# Side-chain replacements in an antibody Fv against lysozyme

The target is lysozyme: MDEDNEAQLVVELRVDEGVRYTPYRDTKGFLTVGAGHNLDASPLPDGWTYPLTDDLVNVLLESDLQNVFDDLDNALPWWRGMDDVRQRVICNMCFNLGLTKLLGFRNTLTAMRQGRYADAATGMLASAWASQVGARAARLANMMKNGV

The starting Fv, numbered sequentially along each chain: VH: QVQLVESGGGVVRPGRSLRLSCAASGFTIDNIEANWVRQAPGKGLEWVAYIYTFFDITYYRDSVKGRFTISRDDSKNTLYLQMNSLRTEDTAVYYCARDAEDRDGDFYEPLGMDVWGLGTTVTVSS VL: DIVMTQSPLSLSVTPGEPASISCRSSQSLVERGGLIYLDWYLQKPGHSPQLLIYLASNRFSGVPDRFSGSGSGTEYTLKISRVEAEDVGVYYCMQSRVSSKTFGQGTKLEIK

The two are predicted to dock like this:
Amino acid sequence: MDEDNEAQLVVELRVDEGVRYTPYRDTKGFLTVGAGHNLDASPLPDGWTYPLTDDLVNVLLESDLQNVFDDLDNALPWWRGMDDVRQRVICNMCFNLGLTKLLGFRNTLTAMRQGRYADAATGMLASAWASQVGARAARLANMMKNGV
Amino acid sequence: QVQLVESGGGVVRPGRSLRLSCAASGFTIDNIEANWVRQAPGKGLEWVAYIYTFFDITYYRDSVKGRFTISRDDSKNTLYLQMNSLRTEDTAVYYCARDAEDRDGDFYEPLGMDVWGLGTTVTVSS
Amino acid sequence: DIVMTQSPLSLSVTPGEPASISCRSSQSLVERGGLIYLDWYLQKPGHSPQLLIYLASNRFSGVPDRFSGSGSGTEYTLKISRVEAEDVGVYYCMQSRVSSKTFGQGTKLEIK
């Protein structure tokens, strides 16, 4: 993903996840901070203290995104061949769902790989995930369909 | 009735090869996640290899990487484990296991390994 | 690789009494999407393993409700509220959080 596209993804994820500078427990009991950083999944580096600065929130987010890129590179290597907007969509989905749940979108991911983006958008909306995240799924599906 | 049946085990000398088969019935292998799991005599379970057939994703435990290969033949509804350069440490009962899944629209959520075969025994000895 | 450590490795229980088996992982088994990649299996003597609990706390279909799983992060527990004779065997936790999956060492449950 090029640098300008990654910067746009960071902006989108900060909005979608919200930003918190001190830890809180989400509704499932997971300790969370920053832009959706799950502390039960990945503890902070040694020596960090709260409240986080905005710069440190971005460090966590960029580190989490590197894990998303690595996951997608290993499992769905064709993802970098899509245009900038659709790259951001699949990264946002993987960030939210995790790789294992993302890989459950069998026909949807096949449609993305084949450039059948309207079919992919339909598949994204035909899931419990779409209901759970509401407007986020609708926006991402529109981006998948229209490329903007 | 959902079933997996392993075959192809035997006694071989170190450095030789074997191919294990995992024949599926009651479902097709073209859209599953499956694992090979082994158990040395008197020992615990050890994961060996994984395949997600829909995307052709495979993973291997480090000690078998480069020596073992999962493959498939969809026309025979069978997975294979090609085991090359066998070592005495590979002596075990080999199980084939399929992940359960929960379907929700166009989404498939994998669960744990719900279908196991009875295993096939591989003995590697001088 | 994520190291899975079970405790105890052997357990002898009077029928009708509870049992508890713990499993610790060297890394968190929680994925950022909220799934917890920890399963529990039972291998009865002379049989293939069978799934008991998936995703840390969900009972697989047909598993008696005396079995329950709990935990998050790096610490997990399987509980049997009242042990029965058919519960004899070896219990394994397994992580699938990363591509290289690993089992715990196993806990042998016997009847006193």

Every structure here, and every gain, loss or tie in binding, is computed rather than measured.

## 1. VL R32→N

The VL R32→N mutant's predicted affinity seems about the same as that of the starting design. Arginine forms a salt bridge with target D64 and hydrogen-bonds to the backbone of G36 and F95, whereas the shorter asparagine only grazes this area. The contacts do not explain why losing those bonds costs so little. The start remains the running best.

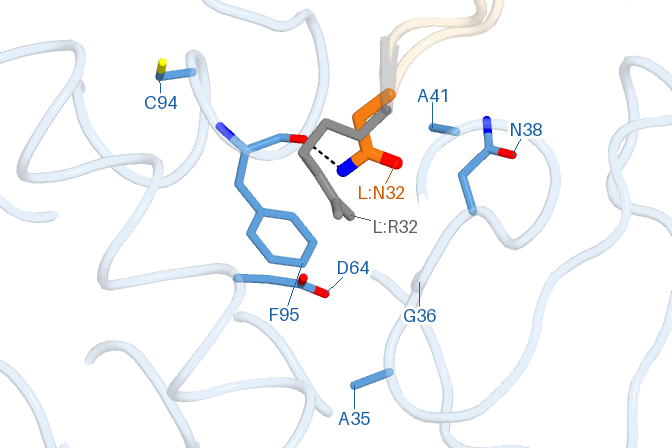
VL R32→N near target G36, D64 and F95, with the old side chain gray, the new one orange and target residues blue. The close-ups each come from a single predicted structure, whose polar contacts are dashed; the discussion ignores those that don't recur across predictions.

## 2. VH N31→D + VL R32→S

VH N31→D + VL R32→S makes for a worse predicted binder. In the running best, VH N31 hydrogen-bonds to target R106, and VL R32 pairs with target D64. The mutant cannot be placed reliably on lysozyme, so its contacts are unknown, and neither replacement can be blamed alone.

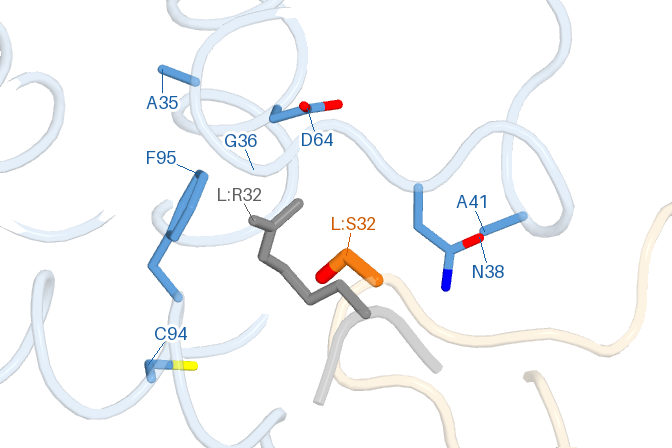
VL R32→S near target G36, D64 and F95.

## 3. VH F55→Y

Modeled here is VH F55→Y, which appears to enhance binding. Tyrosine keeps phenylalanine's packing against target L76, L103, R106 and L109, and adds a hydrogen bond to the L103 backbone. Gaining a polar bond while preserving the ring's fit probably explains the benefit. This mutant becomes the running best.

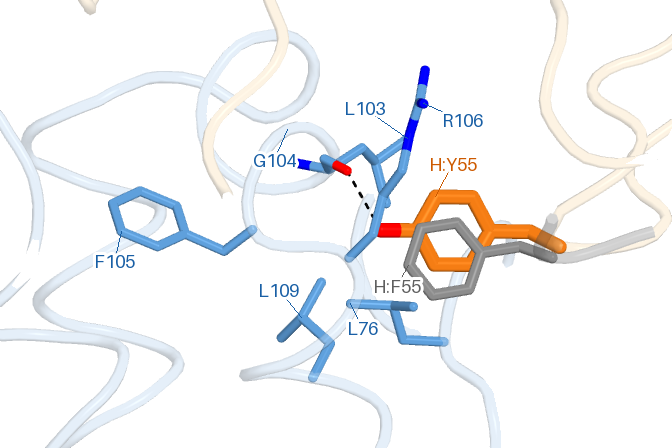
VH F55→Y among target L76, L103, R106 and L109.

## 4. VH D106→R + VL I36→W

With VH D106→R + VL I36→W, the interface is predicted to be worse than that of the running best. Aspartate brushes target residues G104 to N107, while arginine brushes A126 and S127 instead. Tryptophan rests against target F30, where isoleucine has no lasting contact, but VH Y55 loses its packing on target R106. The added aromatic contact apparently fails to offset the other changes.

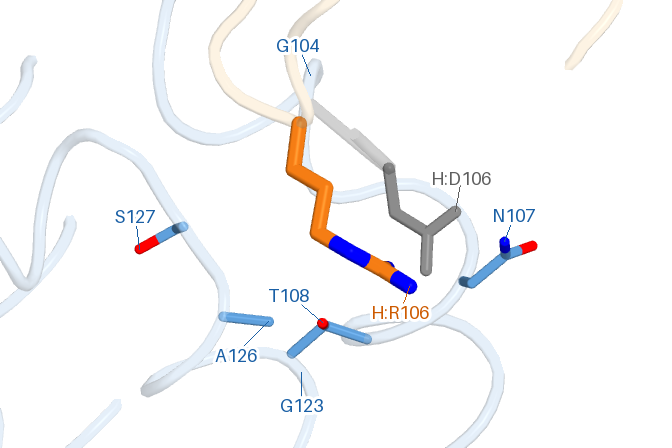
VH D106→R near target G104, N107, A126 and S127.

## 5. VH Y108→F + VL E31→V

Modeling suggests that VH Y108→F + VL E31→V costs a great deal of affinity. Phenylalanine preserves tyrosine's backbone hydrogen bond with target G104 and its packing against R106. Valine gives up glutamate's contact with target G98 and its bonds to the L99 and T100 backbone, and only skims N38 and A41. Its side chain cannot accept hydrogen bonds, making it the likelier cause.

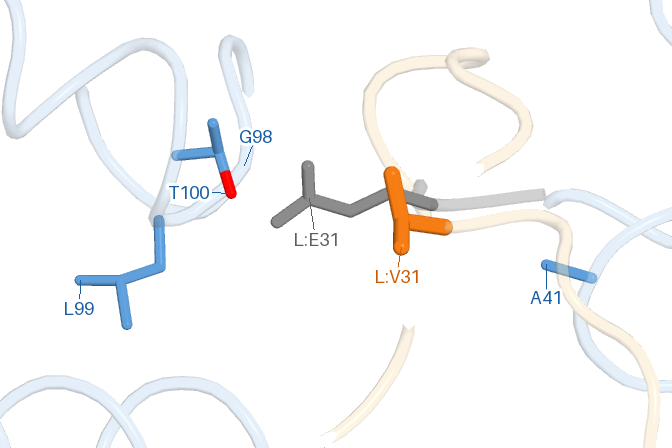
VL E31→V near target G98, L99 and T100.

## 6. VH Y52→Q + VL V30→L

Under VH Y52→Q + VL V30→L, predicted affinity moves downward. Tyrosine lies against target L103 and R106 and hydrogen-bonds to the latter, which glutamine hardly reaches. Leucine covers target F30, D40 and A41 as valine does, although neighboring VL E31 loses its bond to the target T100 backbone. Either replacement could contribute.

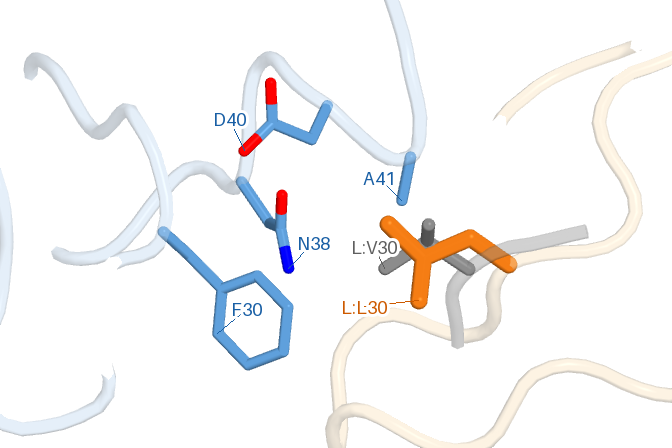
VL V30→L near target F30, D40 and A41.

## 7. VH Y55→L

The VH Y55→L mutant's computed affinity is lower than that of the running best. Leucine retains contact with target L109 but loses L76, R106 and L103, including the backbone hydrogen bond. In these surroundings, the smaller side chain seems to cover too little of the largely hydrophobic patch.

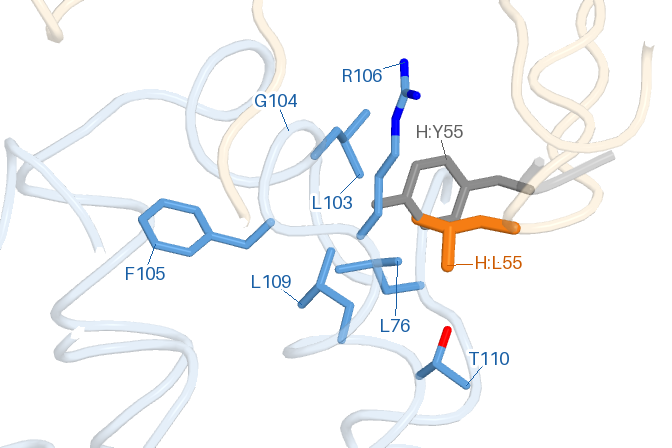
VH Y55→L among target L76, L103, R106 and L109.

## 8. VH Y52→H + VL S100→N

VH Y52→H + VL S100→N makes for an essentially unchanged binder in the prediction. Histidine trades tyrosine's packing and hydrogen bond for a glancing contact with target R106, and VL position 100 has no steady partner before or after. A new salt bridge from VH E33 to target R106 and a hydrogen bond from VL E31 to target T100 may compensate. Neither replacement is carried forward.

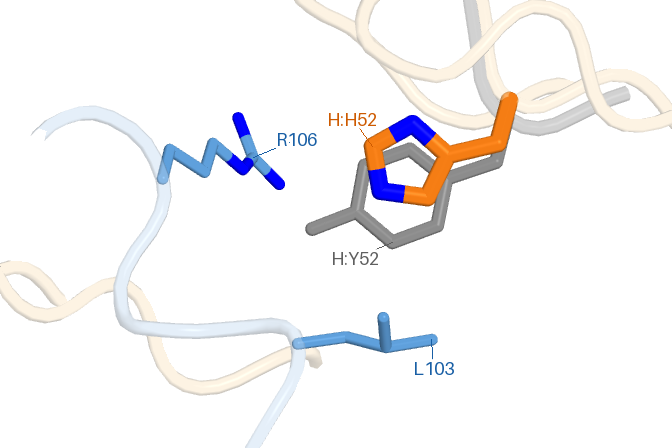
VH Y52→H beside target L103 and R106.

## 9. VH Y52→D + VH Y108→N

When modeled, VH Y52→D + VH Y108→N appears to impair binding. Both tyrosines lean on target R106, which aspartate scarcely contacts despite its complementary charge. Asparagine keeps the backbone bond with target G104 but packs there instead of on R106. New bonds from VH D106 to the backbone of target N107 and T108 seem insufficient to make up for the rings.

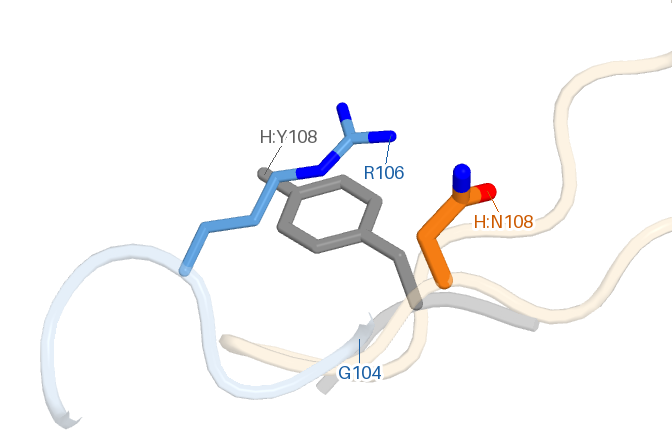
VH Y108→N beside target G104 and R106.

## 10. VH E109→M + VL Y37→L

The predicted interface for VH E109→M + VL Y37→L is far better than that of the running best. Methionine packs against target K101, which glutamate only grazes, plausibly suiting the hydrocarbon stretch of that lysine. Leucine gives up tyrosine's hydrogen bond and most of its contact with target T100.

Meanwhile, VL E31 exchanges its bond to the target L99 backbone for packing and another hydrogen bond at T100, and the VL G33 backbone bonds to target K101. The credit cannot be divided, and both replacements enter the running best.

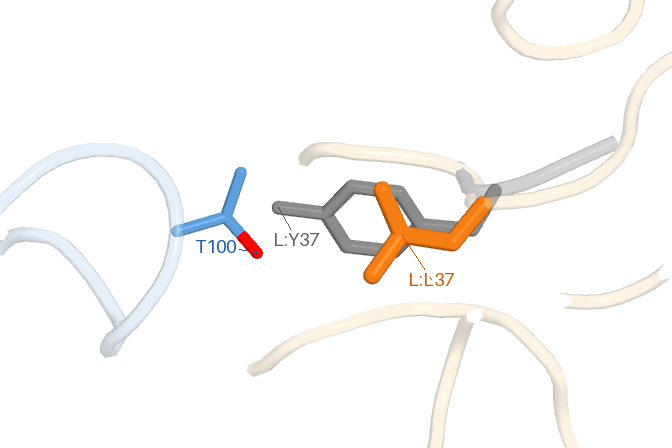
VL Y37→L beside target T100.

## 11. VL E31→R

Modeling suggests a large loss of affinity upon VL E31→R. Glutamate hydrogen-bonds to both the backbone and side chain of target T100. Arginine is longer, positive and a hydrogen-bond donor, so it probably cannot fill that role, although no dependable bound structure is available to confirm this.

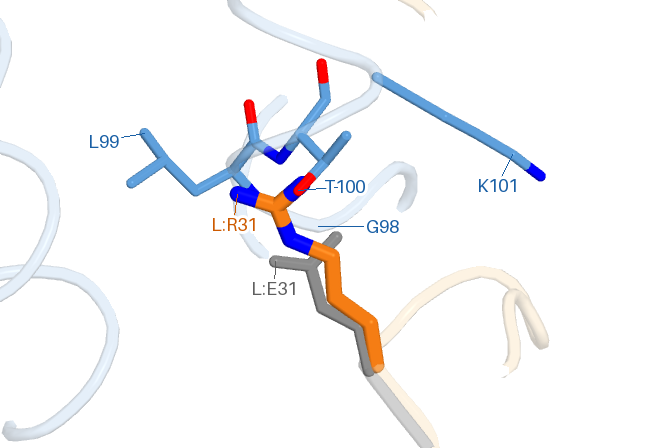
VL E31→R, laid onto the earlier design's pose, near target G98, T100 and K101.

## 12. VH F54→D + VH Y55→I

Under VH F54→D + VH Y55→I, computed affinity falls. Aspartate swaps phenylalanine's packing on target R106 for a salt bridge with R113. Isoleucine also contacts R113, abandoning tyrosine's patch around target L103. Other binder residues gain contacts with target N74, P77 and R106 but lose packing on A75, K101 and L103. The new contacts apparently do not repay the lost hydrophobic coverage.

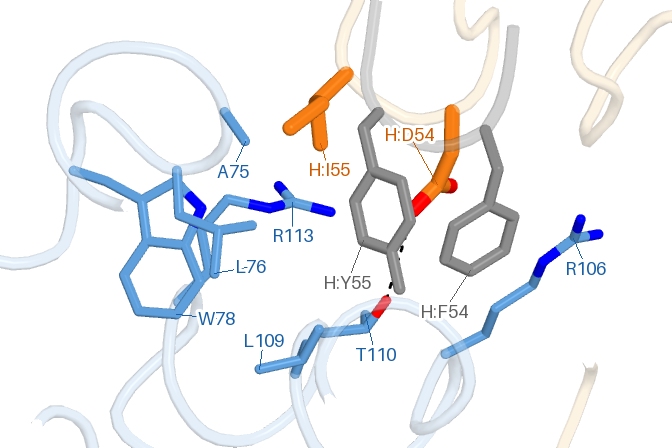
VH F54→D + VH Y55→I near target L76, R106, L109 and R113.

## 13. VL S28→D + VL L35→V

The VL S28→D + VL L35→V mutant's predicted affinity is far lower than that of the running best. Serine bonds to the backbone of target D40, whereas aspartate bonds to that of A41 and sits against D40, where like charges may repel. Valine keeps leucine's contact with target K101 but not T100. VL V30 also loses its packing on target D40 and A41, and VH M109 shifts from target K101 to T100, so the damage may be shared.

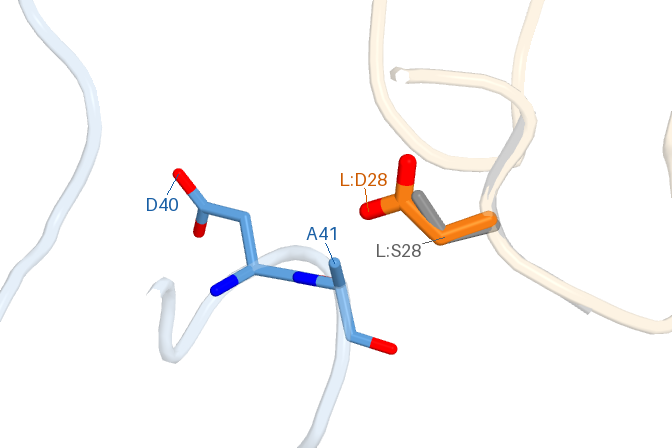
VL S28→D beside target D40 and A41.

## 14. VH Y55→I + VL E31→W

VH Y55→I + VL E31→W makes for a far worse predicted binder. The pair removes side chains that hydrogen-bond to target L103 and T100, respectively, perhaps loosening both regions at once. The mutant's placement is too uncertain to describe new contacts.

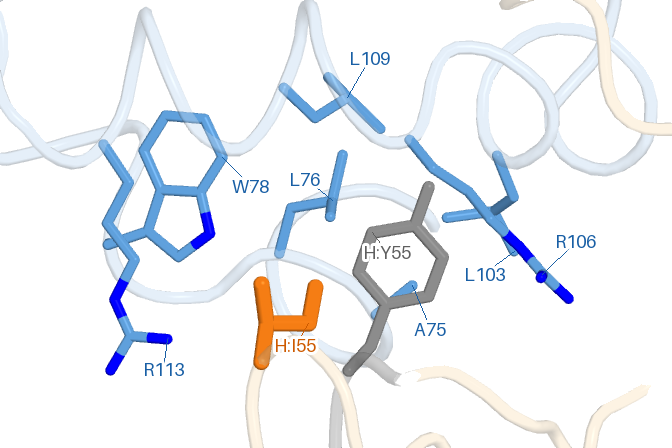
VH Y55→I near target L76, L103, R106 and L109.

## 15. VH Y52→H + VH Y55→L

Modeled together, VH Y52→H + VH Y55→L appear to enhance binding. Histidine keeps tyrosine's packing and hydrogen bond at target R106, though not its L103 contact. Leucine loses target L76 and the bond to L103, but still covers L103, R106 and L109, and its backbone bonds to R113. VH N31 and E33 gain polar contacts with target R106, and VH F54 reaches target N107.

Leucine hurts in mutant 7, and histidine brings no net gain in mutant 8. Their value here may depend on each other, or on the replacements from mutant 10. Both join the running best.

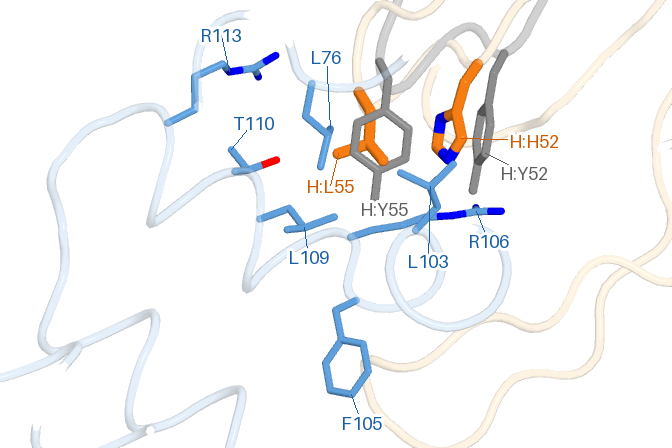
VH Y52→H + VH Y55→L among target L103, R106, L109 and R113.

## 16. VL E31→H

For VL E31→H, the computed interface is worse than that of the running best. Histidine bonds to the backbone of target L97 and T100 but lacks glutamate's bond to the T100 side chain. Hydrogen bonds from VL R32 to target G98 and from VL S99 to target N74 also disappear. Histidine seems to sustain only part of this polar network, and glutamate stays.

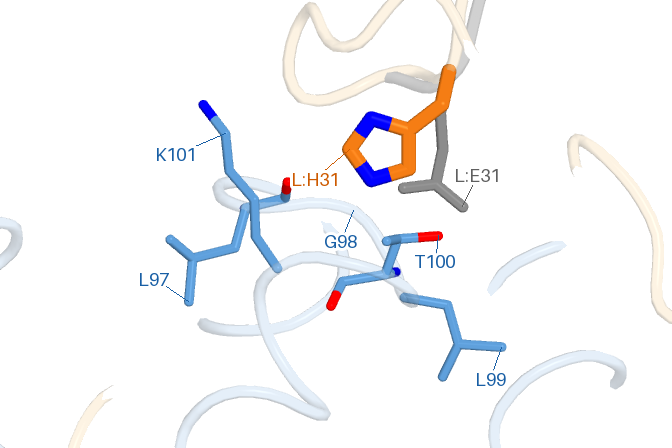
VL E31→H near target L97, G98, T100 and K101.

## What this target wants from a binder

The overall best is mutant 15, predicted to bind far better than the start. It carries VH Y52→H + VH F55→L + VH E109→M + VL Y37→L.

Its sequence: VH: QVQLVESGGGVVRPGRSLRLSCAASGFTIDNIEANWVRQAPGKGLEWVAYIHTFLDITYYRDSVKGRFTISRDDSKNTLYLQMNSLRTEDTAVYYCARDAEDRDGDFYMPLGMDVWGLGTTVTVSS VL: DIVMTQSPLSLSVTPGEPASISCRSSQSLVERGGLILLDWYLQKPGHSPQLLIYLASNRFSGVPDRFSGSGSGTEYTLKISRVEAEDVGVYYCMQSRVSSKTFGQGTKLEIK

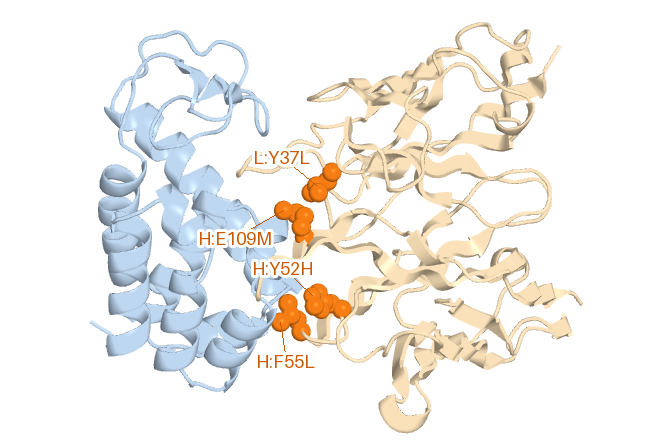
The final complex, with lysozyme pale blue, the binder pale orange and side chains that differ from the start as orange spheres.

The predictions favor surrounding target R106 with acids at VH 33 and 101 and rings at VH 52, 54 and 108. The nearby patch at target L103 and L109 suits hydrophobic packing from VH 55: tyrosine alongside VH Y52, or leucine alongside VH H52 in the final combination.

Around target T100 and K101, they favor glutamate at VL 31, together with the pairing of methionine at VH 109 and leucine at VL 37. Serine at VL 28, valine at VL 30 and leucine at VL 35 are retained, while the salt bridge from VL R32 seems dispensable.

They argue against replacing VL E31 with valine, arginine, tryptophan or histidine. On the less certain evidence of paired replacements, they also disfavor an acid beside target D40, isoleucine at VH 55, and glutamine or aspartate at VH 52.